The target is a phasin family protein from Actinomycetes. Its binding site is a helical surface that mixes aromatic and aliphatic side chains with polar and charged ones.

Target sequence: MADSTSNKSTGGAADKGADKGAFDEAVARGQEVFETTEARIRELNEQIIDAAKKTGSTSLDTYEKALSSILEYETKAAEATQIDFVNAVTKAHVSFVTDMSKAFTDAAREMLK

The starting design is a 65-residue minibinder with two helices: LVESAKAANRKLYLDQLSFLKDLAEGKGEKAERLVKDFQKFYEKKNKEFNKEVDALEAEAKKLHN

The two are predicted to dock like this:
């Protein structure tokens, strides 16, 4: 019942490529970080959308703080890959999400006045 | 990676747009204008993002060919 097989890839046979494996692995890690971050942001959006309709602009302050924490995690996780391509795409994504979310909360606050 | 980022950006926008439209319902012309301004802002930021990451992807491919 207590098996520690989590150290090995379950697919084994397909991982024996030669060459640029370290870069491909880092890109795969970046993709996992990115997909995890997107899922967390989607969950945050769902939770805050309902709360904002009921409690008004106070929920938007909480949304902004929670989003900032998620984006900081994404940035640090991408930096851990040490691959410039992963980091540069991540920075562009963080900037996009930040700009869109500010425009979103600005518009929502105006409508809630 | 790049394609996943573009998809995530669109999903975020659609979620935010849906919320703003629901909030704007019944609140008059000002609220409708805010929704349209948000849509225009997305179109601008999305074009800028796509251009940037497409260039980053092309540069990365040079390093691996």
């Amino acid at each position: 019942m207590a098996d520690s097989t989590s150290n090995k890839s379950t697919g084994g046979a397909a991982d024996k490529g030669a060459d640029k494996g370290a870069f491909d692995e880092a890109v795969a890690r970046g993709q996992e970080v990115f997909e995890t971050t997107e899922a967390r942001i989607r969950e945050l959006n769902e939770q805050i959308i309902d709360a904002a309709k009921k409690t008004g602009s106070t929920s938007l302050d909480t949304y902004e703080k929670a989003l900032s924490s998620i984006l900081e995690y994404e940035t640090k996780a991408a930096e851990a890959t040490q691959i410039d391509f992963v980091n540069a795409v991540t920075k562009a994504h963080v900037s996009f999400v930040t700009d869109m979310s500010k425009a979103f909360t600005d518009a929502a606050r105006e409508m809630l006045k | 990676l790049v394609e996943s980022a573009k998809a995530a950006n669109r999903k975020l926008y659609l979620d935010q747009l849906s919320f703003l439209k629901d909030l704007a319902e019944g609140k008059g012309e000002k609220a409708e204008r805010l929704v349209k301004d948000f849509q225009k802002f997305y179109e601008k930021k999305n074009k800028e993002f796509n251009k940037e990451v497409d260039a980053l992807e092309a540069e990365a491919k040079k390093l691996h060919n």

All structures and outcomes here are computed, not measured in an assay. Each candidate is made from the best design so far, called the reference, and compared with it. The starting design is the first reference.

What happens when A5V enlarges binder Ala5, a first-helix residue that rests against target Phe34?

Result: The candidate is predicted to bind more tightly and becomes the reference. Val5 keeps target Phe34 and also reaches His93, although binder Leu1 gives up some contact with target Gln31 and Phe85. The branched side chain probably fills space between the two target rings that alanine leaves open.

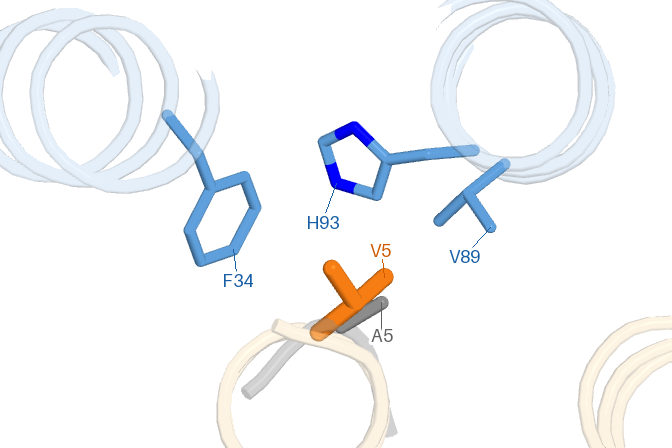
A5V is shown with the old side chain in gray, the new in orange, and target Phe34, Val89 and His93 in blue. These views use one predicted model apiece and draw its polar contacts as dashes; some don't hold up in repeat predictions, and the text doesn't count them.

Binder Ser4 hydrogen-bonds to target Gln31 and touches Phe34, while binder Val5 meets target Phe34 and His93. What do S4A and V5A do together?

Result: They are predicted to weaken binding. Ala4 touches target Gln31 without the hydrogen bond, Ala5 no longer reaches His93, and binder Ala8 loses target Phe34 and Glu38. Undoing the valine likely explains at least part of the loss, and the reference keeps both Ser4 and Val5.

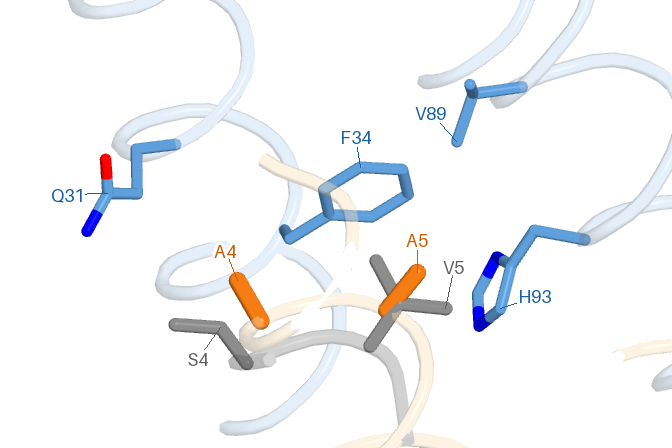
S4A and V5A are shown with target Gln31, Phe34, Val89 and His93.

Binder Asp15 forms a salt bridge with target Arg42. How does the design respond to D15S?

Result: Predicted binding is essentially unchanged, so Asp15 stays. The short, neutral serine loses the bridge and only grazes target Asn45 and Ile49. The charge pair may add little because water competes for both partners.

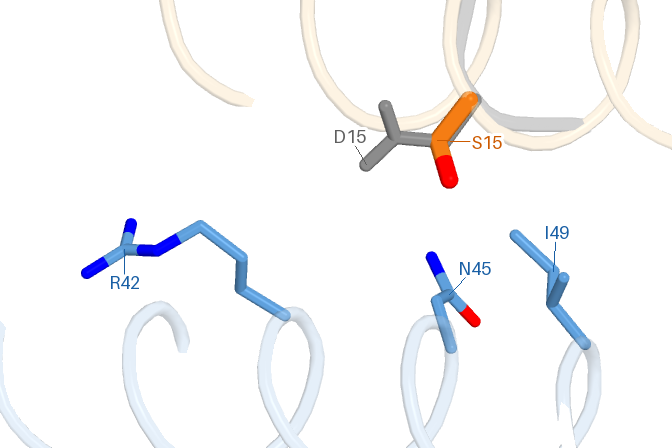
D15S is shown with target Arg42, Asn45 and Ile49.

In the binder's second helix, Glu57 and Ala60 both lie against target Phe85. What follows from E57R with A60N?

Result: The candidate is predicted to bind about as tightly as the reference and is set aside. Arg57 has only a faint contact with target Phe85, while Asn60 touches both Phe85 and Phe23. A small loss and a small gain may cancel, or neither may matter much.

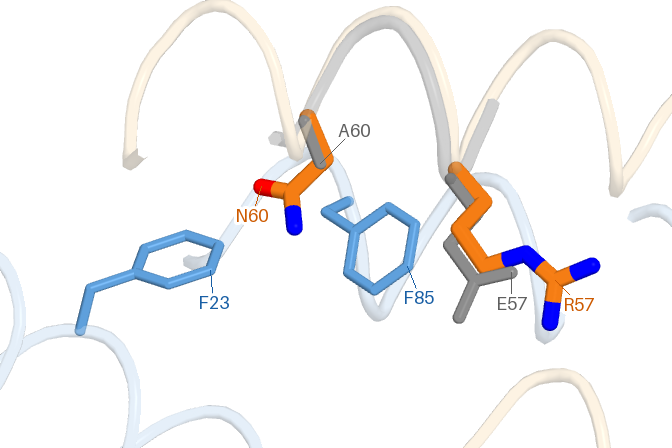
E57R and A60N appear beside target Phe23 and Phe85.

Binder Phe19 sits against target Ile49, Ala52 and Phe104, and binder Ala60 against target Phe85. What if both become methionine, through F19M and A60M?

Result: No clear change in binding is predicted, and the reference stands. Met19 contacts target Asn45, Ile48, Ile49 and Phe104, and Met60 adds Phe23, but binder Leu23 loses target Leu112. Flexible methionine seems to rearrange the contacts without improving the overall fit.

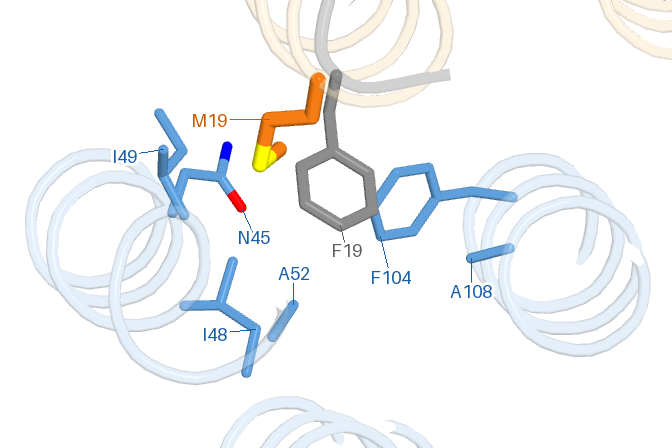
F19M is shown among target Asn45, Ile48, Ile49, Ala52 and Phe104.

Binder Lys11 holds its positive charge near that of target Arg42, and binder Val35 just brushes target Met111. What is the effect of K11Q with V35T?

Result: Predicted binding stays about level, and neither substitution is kept. Gln11 lies against target Arg42 without the like charge, Thr35 remains marginal, and binder Gln16 gains a hydrogen bond to target Tyr63. These contacts look helpful, so they do not explain the lack of a gain.

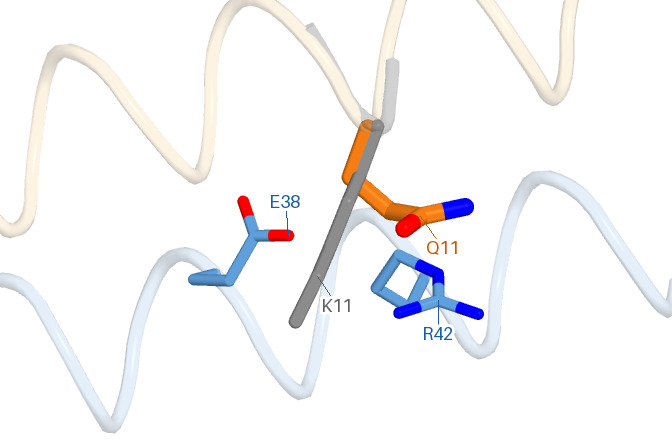
K11Q is shown with target Glu38 and Arg42.

Binder Gln16 hydrogen-bonds to target Ser101 and touches Phe104; binder Phe49 meets target Ala92, His93 and Phe96; and binder Asn65 grazes target Lys20. How does a candidate with Q16M, F49Y and N65Q fare?

Result: It is predicted to bind more weakly and is dropped. Met16 touches target Met100, Ser101 and Phe104 but loses the hydrogen bond. Tyr49 keeps the same neighbors, and Gln65 has no lasting contact. The missing bond or the cost of burying tyrosine's hydroxyl could be responsible, but the effects cannot be separated.

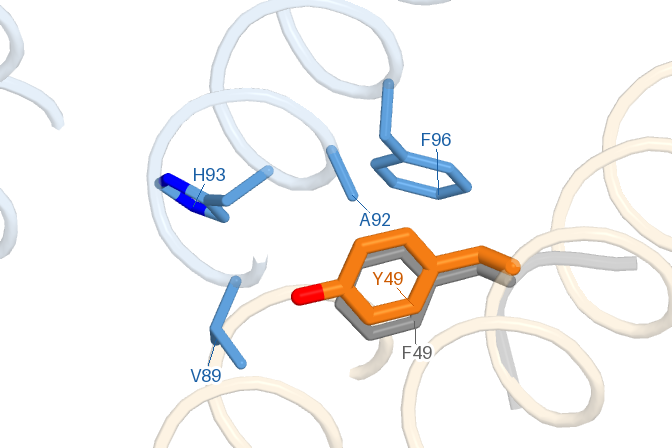
F49Y is shown with target Val89, Ala92, His93 and Phe96.

Binder Glu43 has no stable contact with the target. What does reversing its charge with E43K do?

Result: The candidate is predicted to bind much as before, so Glu43 remains. Lys43 also finds no lasting partner on the target, which probably explains the indifference to charge.

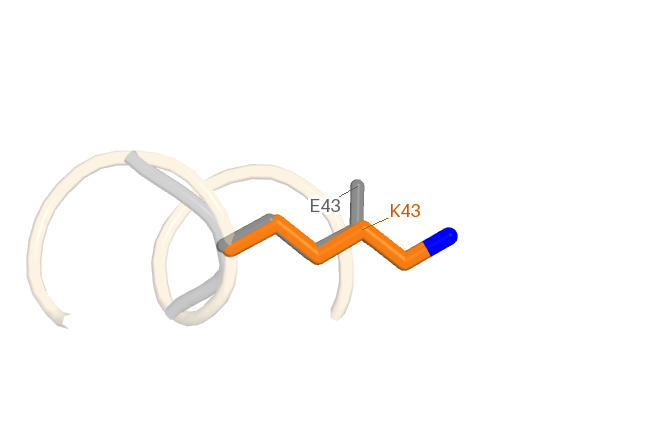
E43K is shown with no target residue near enough to draw.

Binder Phe41 rests on target Asp99, Met100 and Ala103, while binder Lys45 touches target Phe96 and forms a salt bridge with Asp99. What comes of F41M with K45R?

Result: The pair leaves predicted binding about where it was and is not adopted. Met41 retains only target Ala103, whereas Arg45 keeps the bridge and Phe96, reaches Met100 and hydrogen-bonds to Ser95. Arginine's extra reach may offset the lost ring.

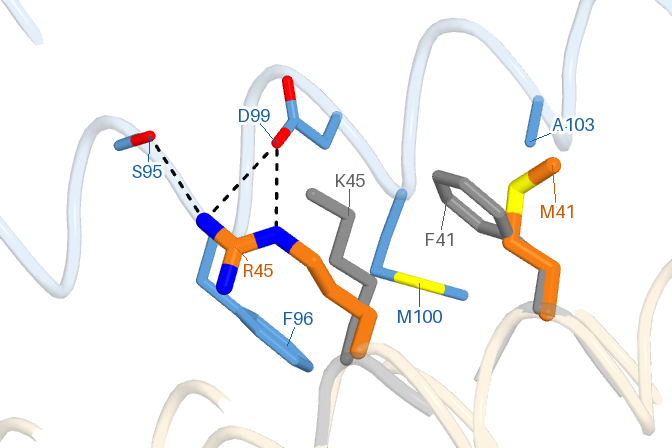
F41M and K45R are shown with target Ser95, Phe96, Asp99, Met100 and Ala103.

What about N46E, which puts a negative charge where binder Asn46 lightly brushes target Phe96?

Result: Binding is predicted to hold steady, and the reference is unchanged. Glu46 makes the same glancing contact, suggesting that this position lies at the rim of the interface, where a charge can stay in water.

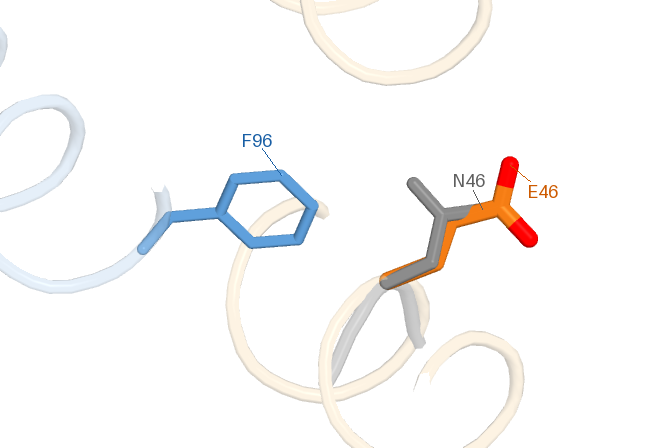
N46E appears beside target Phe96.

Binder Leu12 touches target Val97; binder Phe38 covers target Met100, Ala103 and Phe104; and binder Tyr42 meets target Phe96 and Met100. What do L12I, F38P and Y42Q bring?

Result: Weaker binding is predicted, and the candidate is discarded. Ile12 shifts to target Ile41, Pro38 only skims the surface, and Gln42 loses target Phe96. Proline is a plausible cause, since it removes a large hydrophobic ring and tends to disrupt helices, but the other substitutions may contribute.

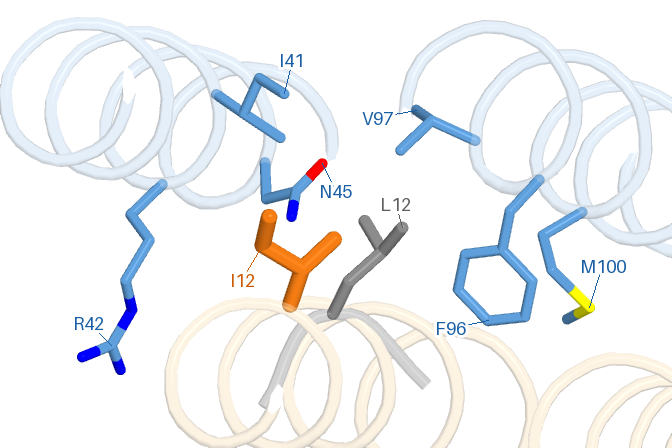
L12I is shown among target Ile41, Arg42, Phe96, Val97 and Met100.

Binder Asn46 grazes target Phe96, and binder Leu56 lies against target Phe85, Ala88 and Val89. How do N46Y and L56K play out?

Result: Predicted binding hardly moves, so the reference stays. Tyr46 remains peripheral. Lys56 keeps target Phe85 and Ala88, probably through its hydrocarbon stem, while binder Val53 picks up target Val89, which may compensate. Binder Gln16 also loses its bond to target Ser101, suggesting that this bond is not essential.

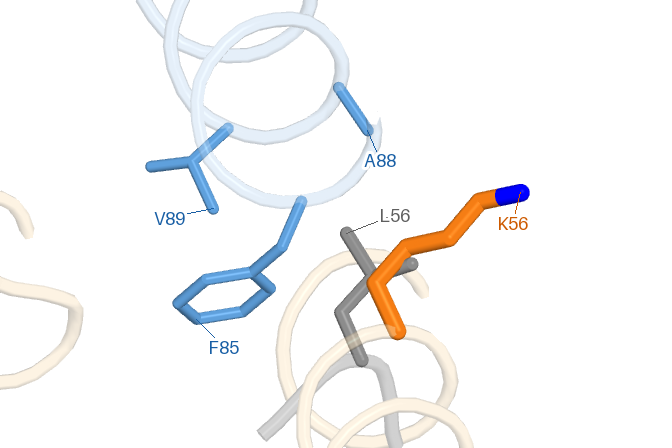
L56K is shown with target Phe85, Ala88 and Val89.

Binder Val2 and Ala60 both touch target Phe85, and binder Leu23 sits against target Ala108, Met111 and Leu112. What happens with V2E, L23W and A60F?

Result: Together they are predicted to weaken binding, and none is kept. Glu2 scarcely reaches target Phe85, and Trp23 trades target Ala108 for Ala52. Phe60 gains target Phe23 while binder His64 loses it, and binder Leu1 and Lys27 lose hydrogen bonds to the target. The bulky rings may push their neighbors out of place.

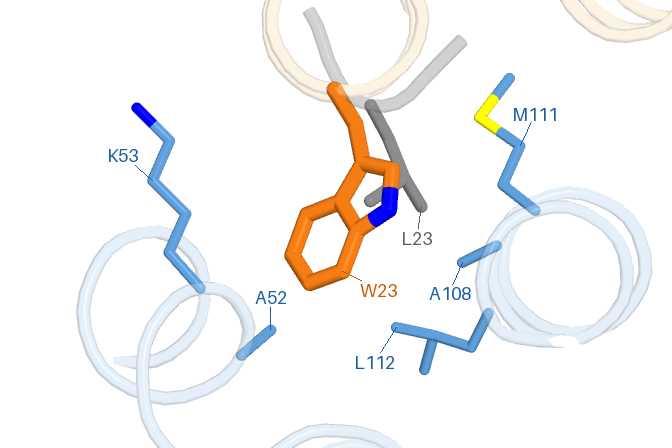
L23W is shown with target Ala52, Lys53, Ala108, Met111 and Leu112.

Binder Leu34 contacts target Glu110 and Met111, binder Tyr42 meets target Phe96 and Met100, and binder His64 rests on target Phe23. Where do L34V, Y42H and H64D lead?

Result: This candidate is predicted to bind more weakly, leaving the reference in place. Val34 touches target Ala107 and Met111, and His42 loses target Phe96. Asp64 leaves target Phe23 for Lys20 and lies near the like-charged target Asp24. Reduced cover of the aromatic rings and charge repulsion may both contribute.

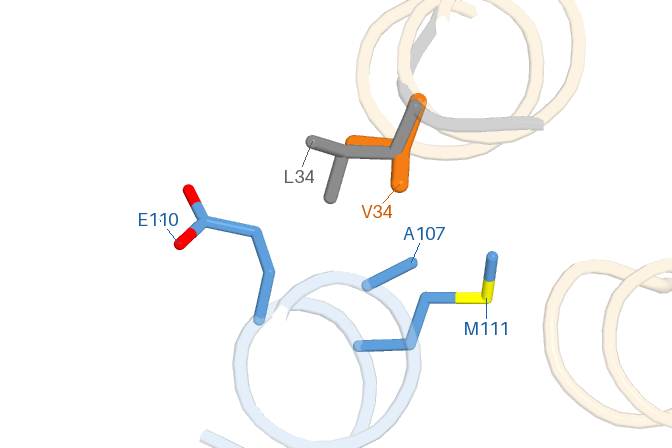
L34V is shown with target Ala107, Glu110 and Met111.

Binder Val5 touches target Phe34 and His93, and binder Phe19 touches target Ile49, Ala52 and Phe104. What is the effect of V5A with F19I?

Result: Binding is predicted to weaken, so both are rejected. Ala5 loses target His93, binder Ala8 again loses target Phe34 and Glu38, and Ile19 exchanges target Ala52 for Asn45. The recurring pattern points to the missing valine, though isoleucine may add a cost.

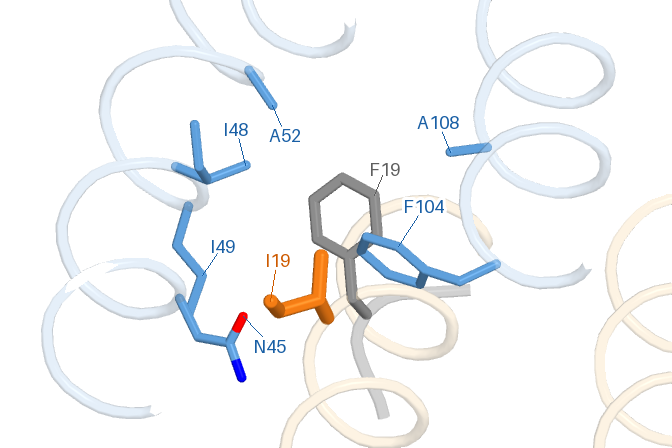
F19I is shown among target Asn45, Ile48, Ile49, Ala52 and Phe104.

Binder Phe19 still meets target Ile49, Ala52 and Phe104, while binder Lys30 forms a salt bridge with target Glu110. How does F19E with K30R fare?

Result: The pair is predicted to strengthen binding, and this candidate becomes the reference. Glu19 keeps target Ile49 and Phe104, and Arg30 keeps the bridge. The contacts do not explain the gain. Glutamate might suit the nearby target Lys53, or arginine might pair better with Glu110, but neither substitution is tested alone.

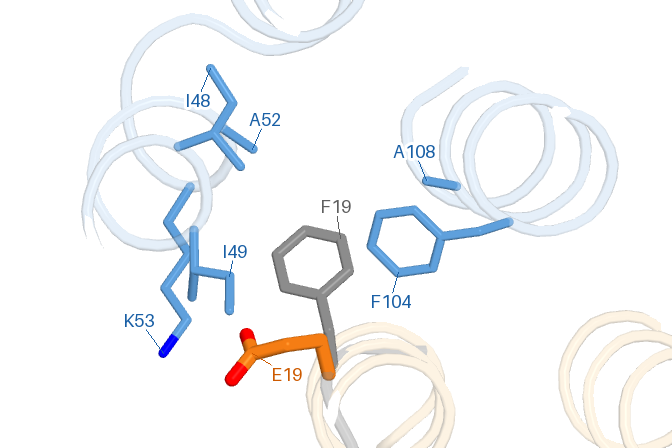
F19E is shown among target Ile48, Ile49, Ala52, Lys53 and Phe104.

Binder Leu1 touches target Val89 and makes a backbone hydrogen bond to Gln31; binder Tyr42 meets target Phe96 and Met100; and binder Val53 grazes target Val89 and Ala92. What follows from L1R, Y42I and V53F?

Result: The candidate is predicted to bind more tightly, and all three are carried forward. Arg1 only brushes target Gln31, Ile42 keeps both of tyrosine's partners, and Phe53 settles against target Val89. Binder Asn9 gains a hydrogen bond to target His93, and binder Leu12 gains target Ile41 and Arg42, while binder Val2, Ser4 and Val5 lose some contact. Fuller hydrophobic packing and a reseated first helix may explain the gain, but no single substitution can be credited.

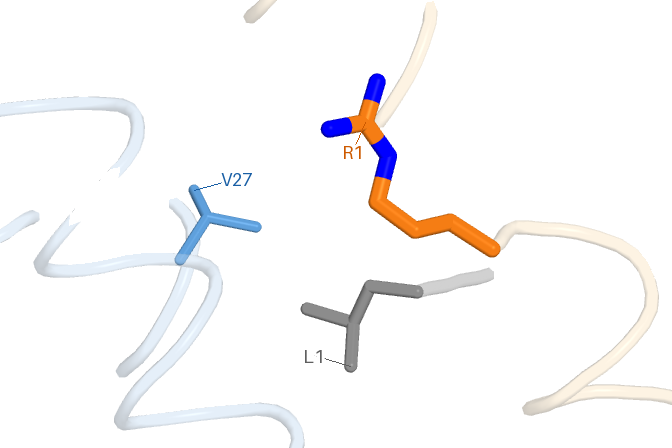
L1R is shown near target Val27, with the old binder laid onto the new pose.

Binder Leu12 contacts target Ile41, Arg42 and Met100; binder Leu20 meets target Phe104, Ala107, Ala108 and Met111; and binder Phe49 touches target Ala92, His93 and Phe96. What do L12F, L20F and F49N do?

Result: The candidate is predicted to bind far more weakly and is dropped. It cannot be placed reliably on the target, so its contacts are unknown. Larger rings may crowd the spaces that the leucines fill, while small, polar asparagine likely leaves a hydrophobic patch uncovered.

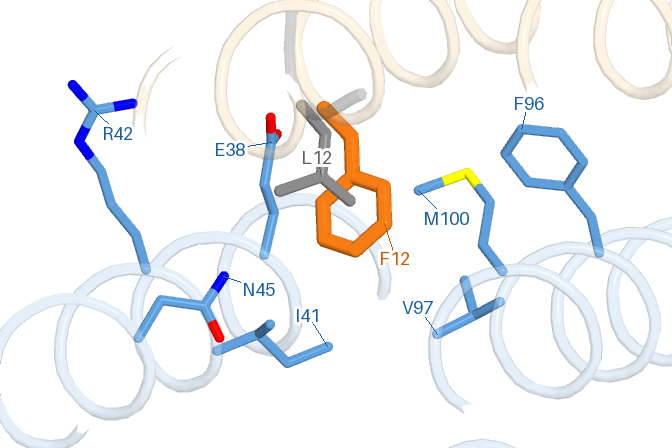
L12F is shown among target Glu38, Ile41, Arg42, Phe96 and Met100.

The best design overall carries L1R, A5V, F19E, K30R, Y42I and V53F. It is predicted to bind far more tightly than the start, and its interface is modelled with confidence.

Final sequence: RVESVKAANRKLYLDQLSELKDLAEGKGERAERLVKDFQKFIEKKNKEFNKEFDALEAEAKKLHN

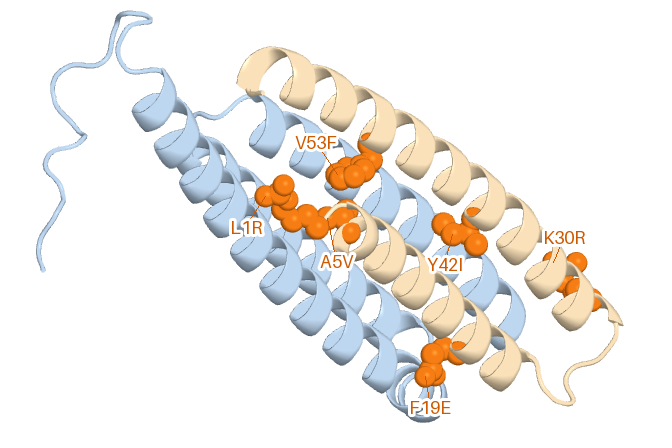
The final complex shows the target in pale blue, the binder in pale orange, and side chains that differ from the start as orange spheres.

The predictions favor a hydrophobic face spanning both binder helices. On the first, Val5 against target Phe34 is the only gain isolated by a single substitution. Binder Leu12, Leu20 and Leu23 extend that face across target Ile41, Met100, Phe104 and Met111. On the second, binder Leu34, Phe38, Ile42, Phe49 and Phe53 follow the target from Met111 to Val89, and position 42 appears to need hydrophobic reach to target Phe96 more than an aromatic ring.

Polar partners complete the favored interface. Binder Ser4 and Asn9 hydrogen-bond to target Gln31 and His93 respectively, and binder Gln16 to target Asn45 and Tyr63. Binder Asp22, Arg30 and Lys45 pair with target Lys53, Glu110 and Asp99, and glutamate is accommodated at binder position 19. Positions 15, 43 and 46 tolerate the substitutions tried.

The predictions argue against shrinking binder Val5 and, on the evidence of combined substitutions only, against replacing Leu12, Leu20 or Leu23 with large rings, putting proline at 38, making 42 or 49 more polar, or placing a negative charge near target Asp24.